Interface edits in a minibinder against a nucleotidyl transferase domain protein

A tryptophan in a target loop stood out at the binding site, where side chains from several binder helices gathered around it. The target was a polymerase nucleotidyl transferase domain-containing protein from the Terrabacteria group, and the starting design was a 94-residue minibinder.

Target sequence: MIKGSIMKLKQLLFKKRKEILRIAAKHGAYNIRIFGSVARGEDNENSDIDFLIDYDLSKTSSWFPMGLIVELETLLKHKVDIATDDSLHEFIRDKILEEAIKL

Starting binder sequence: MSEGELEELFGKRFIKALKKLPEGEEAFEIFKKNVSEMDEMDREDLGEFARRVEENPELIEKARRYLSQIPDPEKRESRMILLKLVEEVVKLMQ

A model of the two together, with the target as the first chain:
């Protein structure tokens, strides 16, 4: 009963959209999208949250994206992975770009 | 940077543990030197990272992957030294 209303991660991300975007901008990231199991609605309580981002190198620290990752994990209480267009393997790139949902 | 400023960023437990590593005085001086050469954004990110590694050691290997991609070899080495020290301190604190 008490735990029966656990929110799907997609809903959580859109509820916290403004804070996610603020944190991302603080670290030089923009055009924040989600992909993977969360974007497909196949997530469970143990799912990682996969973000696809663009970034402005002049606004990032040398620890980028670790600062972004740790701050997002604190906010969302789930493990976070960060991908950029350049980091996508060519064999899965089109699939990821097709399923991506912009925040 | 003063030791007080380092304690503000990393916590007193962390700094105390750093000094207790083998060759702890040298380790502390190396840590202080490399942190002092970073800008404020780098320091804040490292501090937050170090606190989260205590809760989630998996972050060490994730960080190693990203840091290995830094183009400037001097900066890359500095960050790798810091990552190694964070890893050793967290092991000691456990």
């Amino acid at each position: 009963m008490i735990k029966g209303s656990i929110m799907k991660l997609k809903q959580l991300l859109f509820k916290k959209r403004k804070e996610i975007l603020r944190i991302a901008a603080k670290h030089g990231a923009y055009n924040i999208r989600i992909f993977g199991s969360v974007a497909r609605g196949e997530d469970n309580e143990n799912s990682d949250i996969d973000f696809l981002i663009d970034y402005d190198l002049s606004k990032t620290s040398s620890w980028f994206p670790m600062g972004l990752i740790v701050e997002l994990e604190t906010l969302l209480k789930h493990k976070v992975d960060i991908a950029t267009d350049d980091s996508l393997h060519e064999f899965i790139r089109d699939k990821i770009l097709e399923e991506a949902i912009k925040l | 940077m003063s030791e007080g400023e380092l304690e503000e960023l990393f916590g007193k437990r962390f700094i105390k543990a750093l000094k207790k590593l083998p060759e702890g005085e040298e380790a502390f001086e190396i840590f202080k030197k490399n942190v002092s050469e970073m800008d404020e954004m780098d320091r804040e990110d490292l501090g937050e990272f170090a606190r989260r590694v205590e809760e989630n050691p998996e972050l060490i290997e994730k960080a190693r992957r990203y840091l290995s991609q830094i183009p400037d070899p001097e900066k890359r080495e500095s960050r790798m030294i810091l990552l190694k020290l964070v890893e050793e301190v967290v092991k000691l604190m456990q």

All structures, and every gain, loss or tie in binding, were computed rather than measured. Each step applied its edits to the running best. Residues are the binder's unless assigned to the target, as in target Trp63.

Step 1. Asp42→Glu and Ala63→Phe probably left the binder holding the target far less tightly, according to the prediction. The longer Glu42 kept a hydrogen bond to target Ser62 but lost the one to its backbone. Phe63 still lay against target Met66, while Lys62 lost that contact. Either enlargement may have disturbed a close fit, and neither was kept.

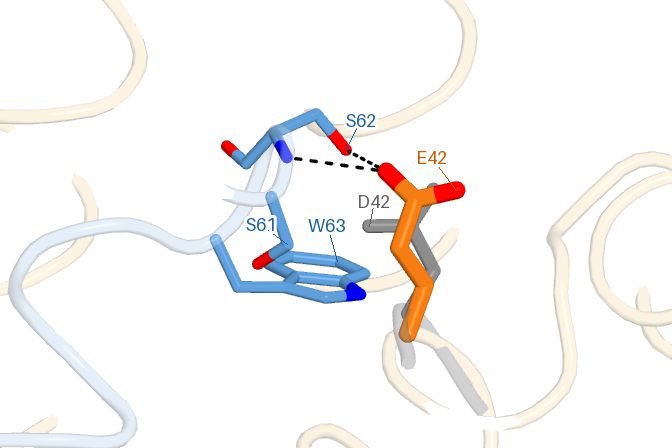
Asp42→Glu, with the old side chain in gray, the new one in orange, and target Ser61, Ser62 and Trp63 in blue. These views use one predicted model apiece and draw its polar contacts as dashes; the text follows the consensus of the predictions, so the two can differ.

Step 2. For Tyr66→Trp and Leu67→Ile, predicted affinity was down. Position 66 traded target Pro65, Met66, Ile69 and Ile82 for target Tyr55, Leu57 and Phe64, while Ile67 stayed on target Trp63. Arg52 and Glu58 lost polar contacts farther away, suggesting that the binder had shifted. Both edits were dropped.

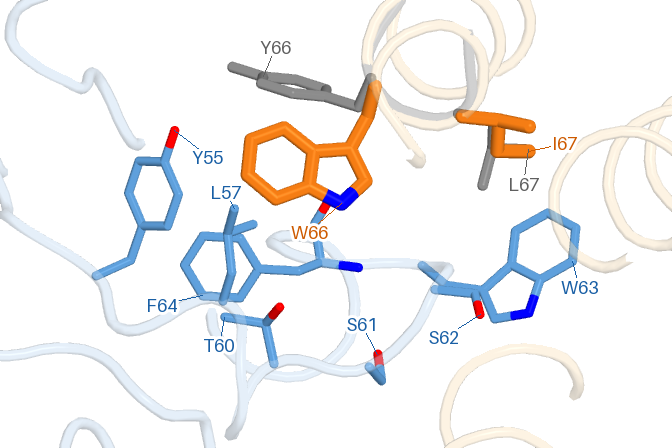
Tyr66→Trp and Leu67→Ile near target Tyr55, Trp63 and Phe64, with the old binder overlaid on the new pose.

Step 3. Under Asn56→Arg, computed affinity moved upward. The loop asparagine had only grazed target Glu73. Arginine formed salt bridges with target Glu73 and Asp81 and a hydrogen bond to the backbone of target Val80. Its reach to these acids apparently outweighed repulsion from nearby target Lys79, and the edit was carried forward.

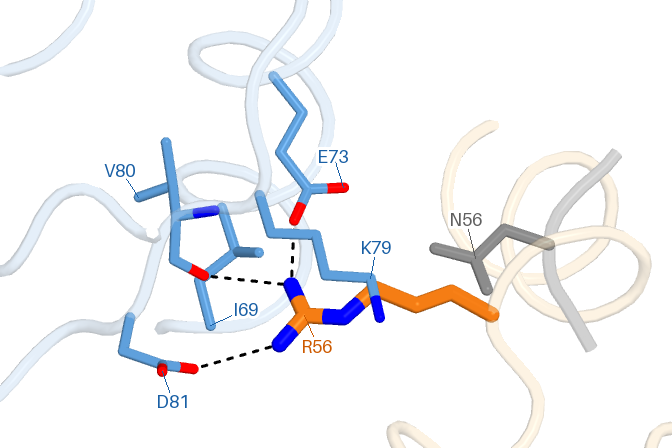
Asn56→Arg with target Glu73, Lys79, Val80 and Asp81.

Step 4. If tested, Arg51→Gly with Gln69→Arg was expected to come out ahead of the running best. Position 51 had no lasting target contact in either form. On helix 5, Arg69 formed a salt bridge with target Asp86, where glutamine had made no stable contact. That charge pair was a plausible cause, though it was not isolated. Both edits were retained.

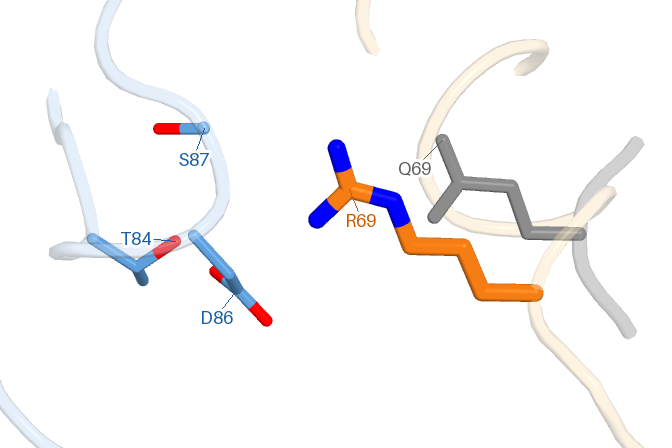
Gln69→Arg with target Thr84, Asp86 and Ser87.

Step 5. Met41→Glu, Ala63→Met and Arg79→Lys were predicted to leave the binder far more loosely bound. Glu41 gave up methionine's contact with target Ser61, Met63 spread across target Trp63 through Met66, and Lys79 hydrogen-bonded to the backbone of target Ser62. Lost packing at 41 or crowding at 63 may have contributed. The set was discarded.

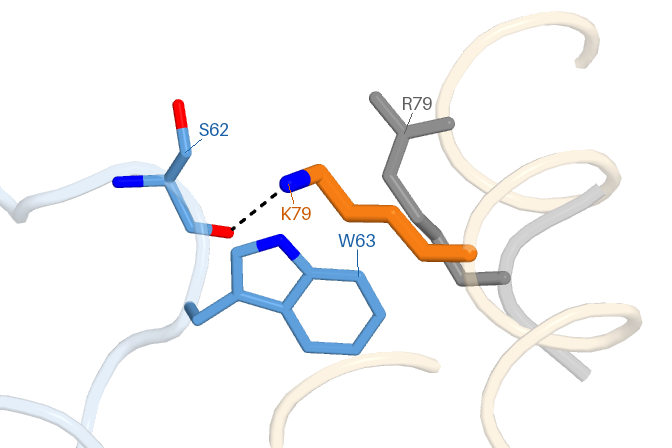
Arg79→Lys with target Ser62 and Trp63.

Step 6. For Met38→Gln, Glu48→Leu and Tyr66→Trp, modelled affinity was up. In a loop, Gln38 replaced packing against target Trp63 with a hydrogen bond. Leu48 kept target Val70 and added target Glu71. The broad Trp66 ring covered target Tyr55, Phe64, Pro65 and Thr84, where tyrosine had by then rested on the proline alone. All three were kept, but none could be credited separately, especially as Trp66 had also featured in step 2.

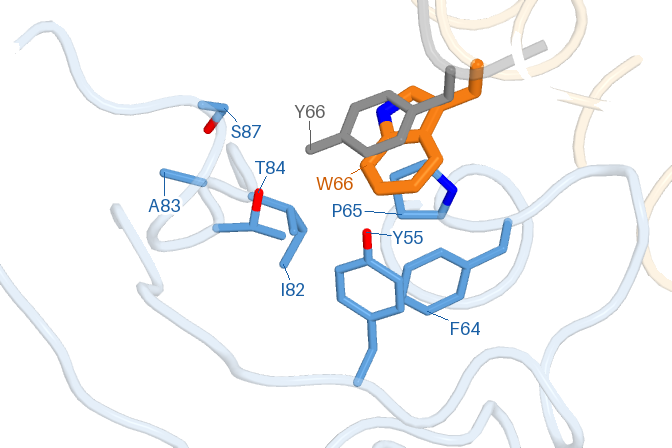
Tyr66→Trp with target Tyr55, Phe64, Pro65 and Thr84.

Step 7. Under Leu46→Ile, Leu48→Val and Arg56→Pro, predicted affinity fell sharply. Ile46 still met target Trp63, the shorter Val48 lost target Glu71, and Pro56 forfeited arginine's whole polar network. Beta-branched residues also tend to suit helices less well than leucine, which may have added a cost in helix 4. The running best stood.

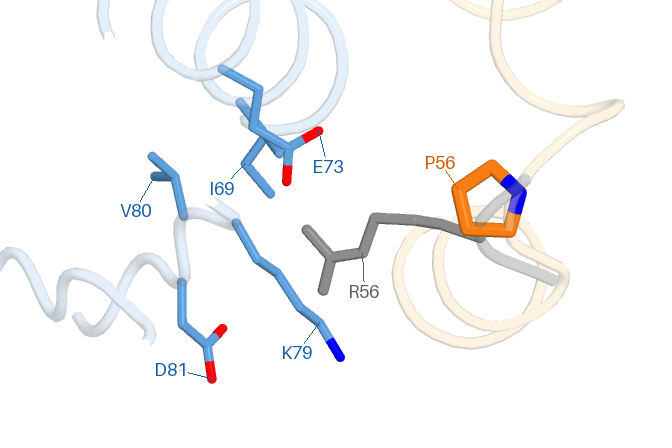
Arg56→Pro with target Glu73, Lys79 and Asp81.

Step 8. A design with Leu48→Phe, Trp66→Lys and Ile81→Glu was expected to finish behind the running best. Phe48 added target Gly67, and position 81 stayed out of the interface. Lys66 exchanged ring packing for hydrogen bonds to the target loop's backbone, and the Arg69 salt bridge disappeared. The new bonds perhaps failed to repay those losses, and the edits were dropped.

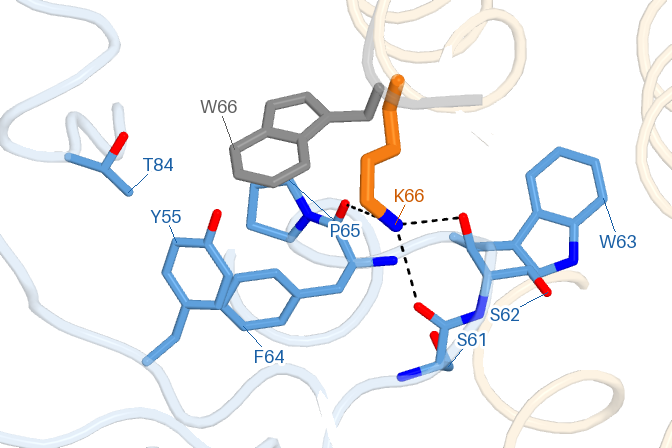
Trp66→Lys with target Tyr55, Ser61, Ser62 and Phe64.

Step 9. Phe49→Pro probably left binding much weaker, as modelled. Phenylalanine had touched both target Trp63 and Met66, whereas proline reached only the methionine. Proline also lacks the backbone hydrogen that a helix uses for bonding, so distortion of helix 4 may have compounded the loss of the ring. Phe49 was retained.

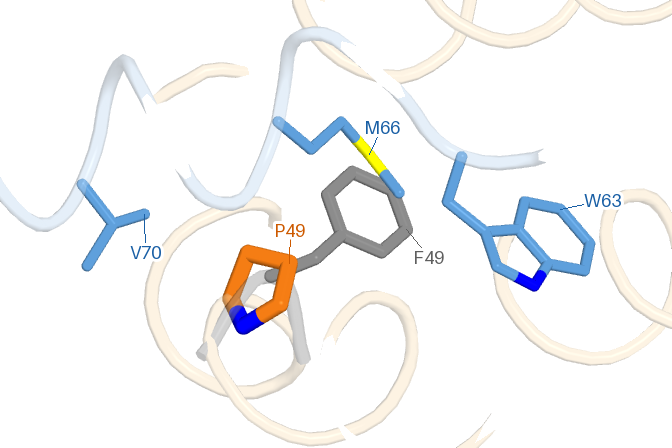
Phe49→Pro with target Trp63, Met66 and Val70.

Step 10. For Arg56→Gln and Lys62→Gln, computed affinity was about flat. Gln56 lost the salt bridges but hydrogen-bonded to target Glu73, and Gln62 kept target Met66 while releasing target Ile69 and Ile82. The contacts did not explain why these losses cost so little. The running best was unchanged.

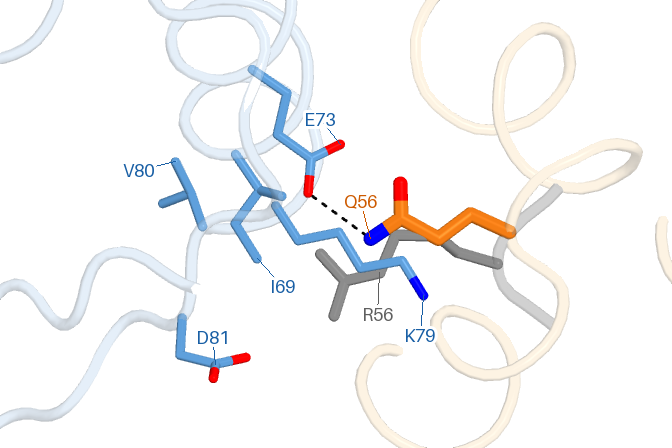
Arg56→Gln with target Glu73, Lys79 and Asp81.

Step 11. Under Leu59→Pro, Arg69→His and Leu82→Tyr, modelled affinity dropped steeply. Pro59 remained against target Met66 and Tyr82 against target Trp63. His69 replaced the salt bridge with hydrogen bonds to target Tyr55 and Asp86. Strain from proline in helix 5, the lost charge or the bulkier tyrosine could each have mattered. None was adopted.

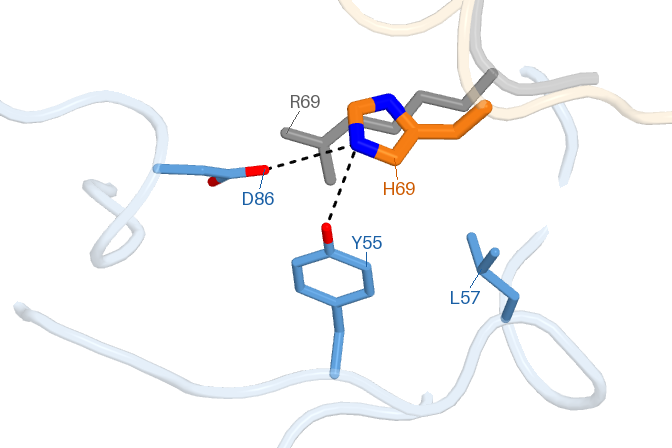
Arg69→His near target Tyr55, Leu57 and Asp86, with the old binder overlaid on the new pose.

Step 12. If tested, Arg79→Trp was expected to trail the running best. Like arginine, this helix 6 tryptophan hydrogen-bonded to target Ser62 and lay against target Trp63. However, Asp42 lost its packing with both, suggesting that the rigid ring unsettled neighbouring contacts. Arg79 stayed.

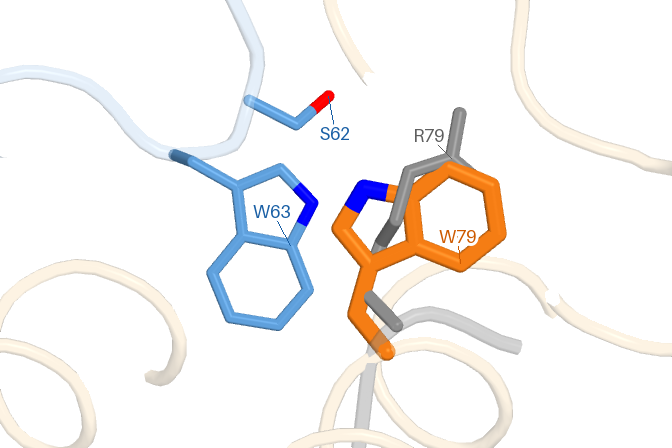
Arg79→Trp with target Ser62 and Trp63.

Step 13. Gln38→Ile, Phe49→Met and Arg79→Lys were predicted to leave the binder gripping far less tightly. Nonpolar Ile38 could not keep the hydrogen bond to target Trp63 and only brushed it. Met49 and Lys79 retained their predecessors' partners, though perhaps with a poorer fit. The cause was not isolated, and all three were set aside.

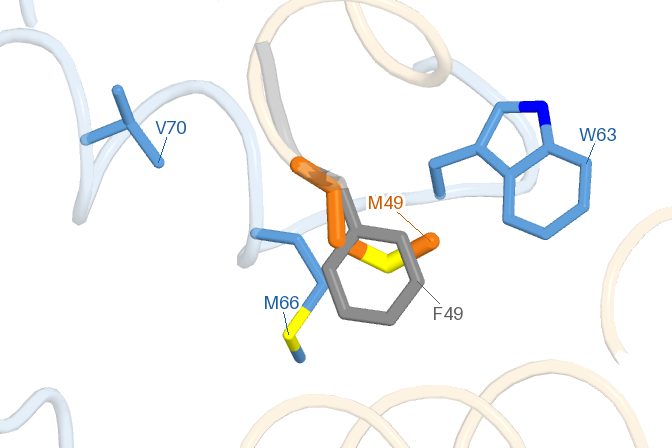
Phe49→Met with target Trp63, Met66 and Val70.

Step 14. For Asp45→Tyr and Ile70→Asn, predicted affinity was far down. Tyr45 gained contact with target His27 but lost aspartate's hydrogen bond to target Ser61. Loop position 70 only skimmed target Ser62 in either form. Position 45 may therefore need a compact hydrogen-bond acceptor, although Ile70 could have supported the binder's own fold. Neither edit was kept.

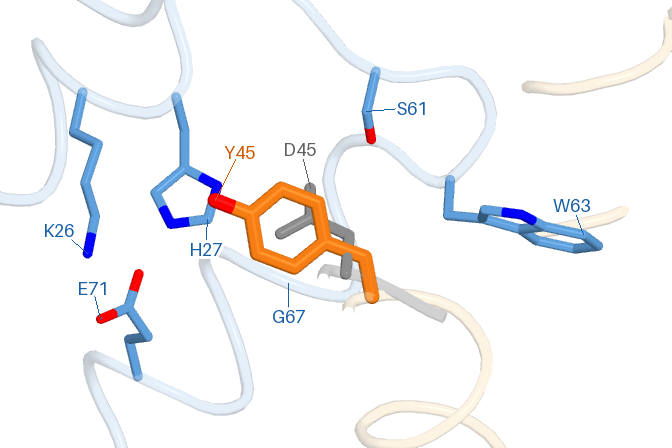
Asp45→Tyr with target His27, Ser61 and Gly67.

Step 15. Under Leu46→Gln and Trp66→Leu, computed affinity moved downward. Gln46 put a polar group where leucine had met target Trp63, and Leu66 kept only target Pro65 from the patch that tryptophan had covered. As in step 8, the Arg69 salt bridge also vanished. Reduced hydrophobic burial was a likely cause, and both edits were discarded.

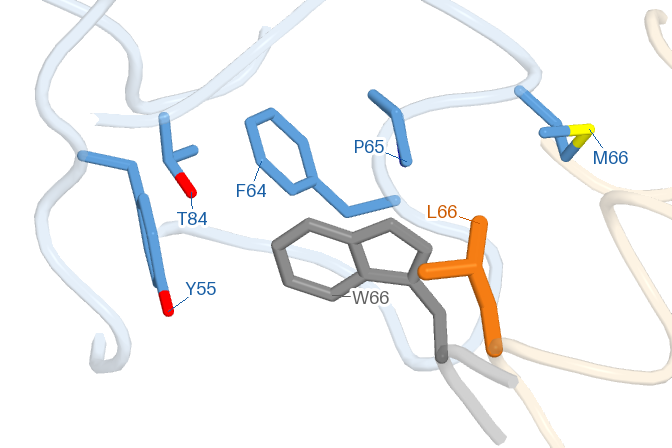
Trp66→Leu with target Tyr55, Phe64, Pro65 and Thr84.

Step 16. A design with Arg52→Gln, Arg56→Lys and Ala63→Leu was expected to come out far behind the running best. Gln52 lost the salt bridge to target Glu73, while Lys56 kept only its bridge to that residue. Leu63 reached target Trp63 as Phe49 lost it, which suggested crowding. These edits were not adopted.

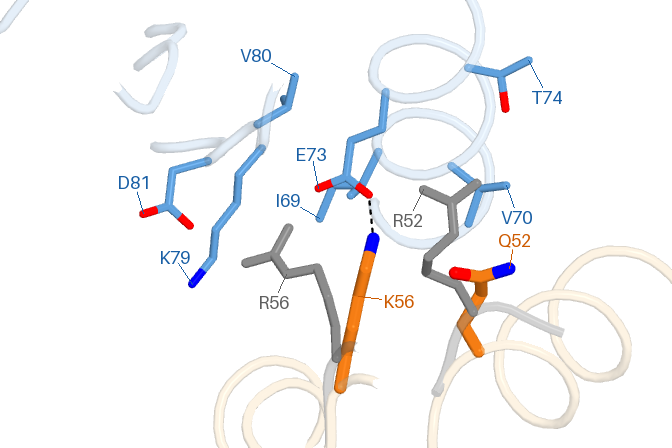
Arg56→Lys and Arg52→Gln with target Val70, Glu73 and Asp81.

The best design overall came from step 6 and was predicted to bind far better than the start. It carried Met38→Gln, Glu48→Leu, Arg51→Gly, Asn56→Arg, Tyr66→Trp and Gln69→Arg.

Final binder sequence: MSEGELEELFGKRFIKALKKLPEGEEAFEIFKKNVSEQDEMDREDLGLFAGRVEERPELIEKARRWLSRIPDPEKRESRMILLKLVEEVVKLMQ

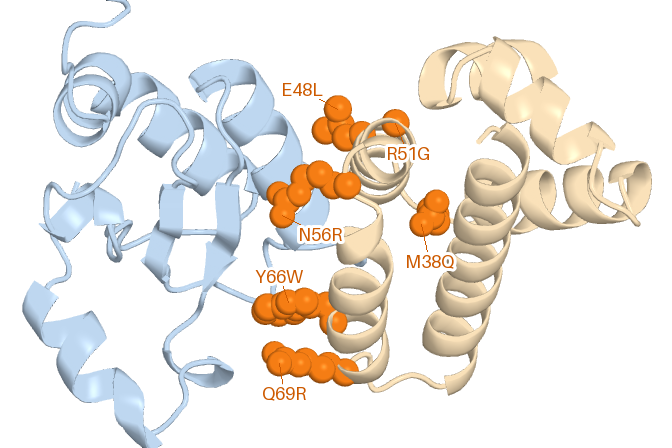
The final complex, with the target in pale blue, the binder in pale orange and side chains that differ from the start as orange spheres.

The predictions favored a hydrophobic cradle for target Trp63 and Met66, built from Leu46, Phe49, Leu59, Leu67, Leu82 and Leu83, with a small alanine at 63. Around it they favored hydrogen-bonding partners for target Ser61 through Trp63: short aspartates at 42 and 45, glutamine at 38 and arginine at 79. Tryptophan at 66 suited the patch around target Tyr55 and Phe64, although its predicted value depended on context.

At the rim, the predictions favored long, positively charged side chains at 52, 56 and 69, facing target Glu73, Asp81 and Asp86. Only Arg56 was isolated as a gain, and glutamine there was tolerated alongside Gln62. The clearest things to avoid were proline at 49 and tryptophan at 79, each unfavorable alone. Combined edits also argued, less directly, against proline at 56 or 59, larger residues at 42, 45 or 63, and loss of the aromatic ring at 66.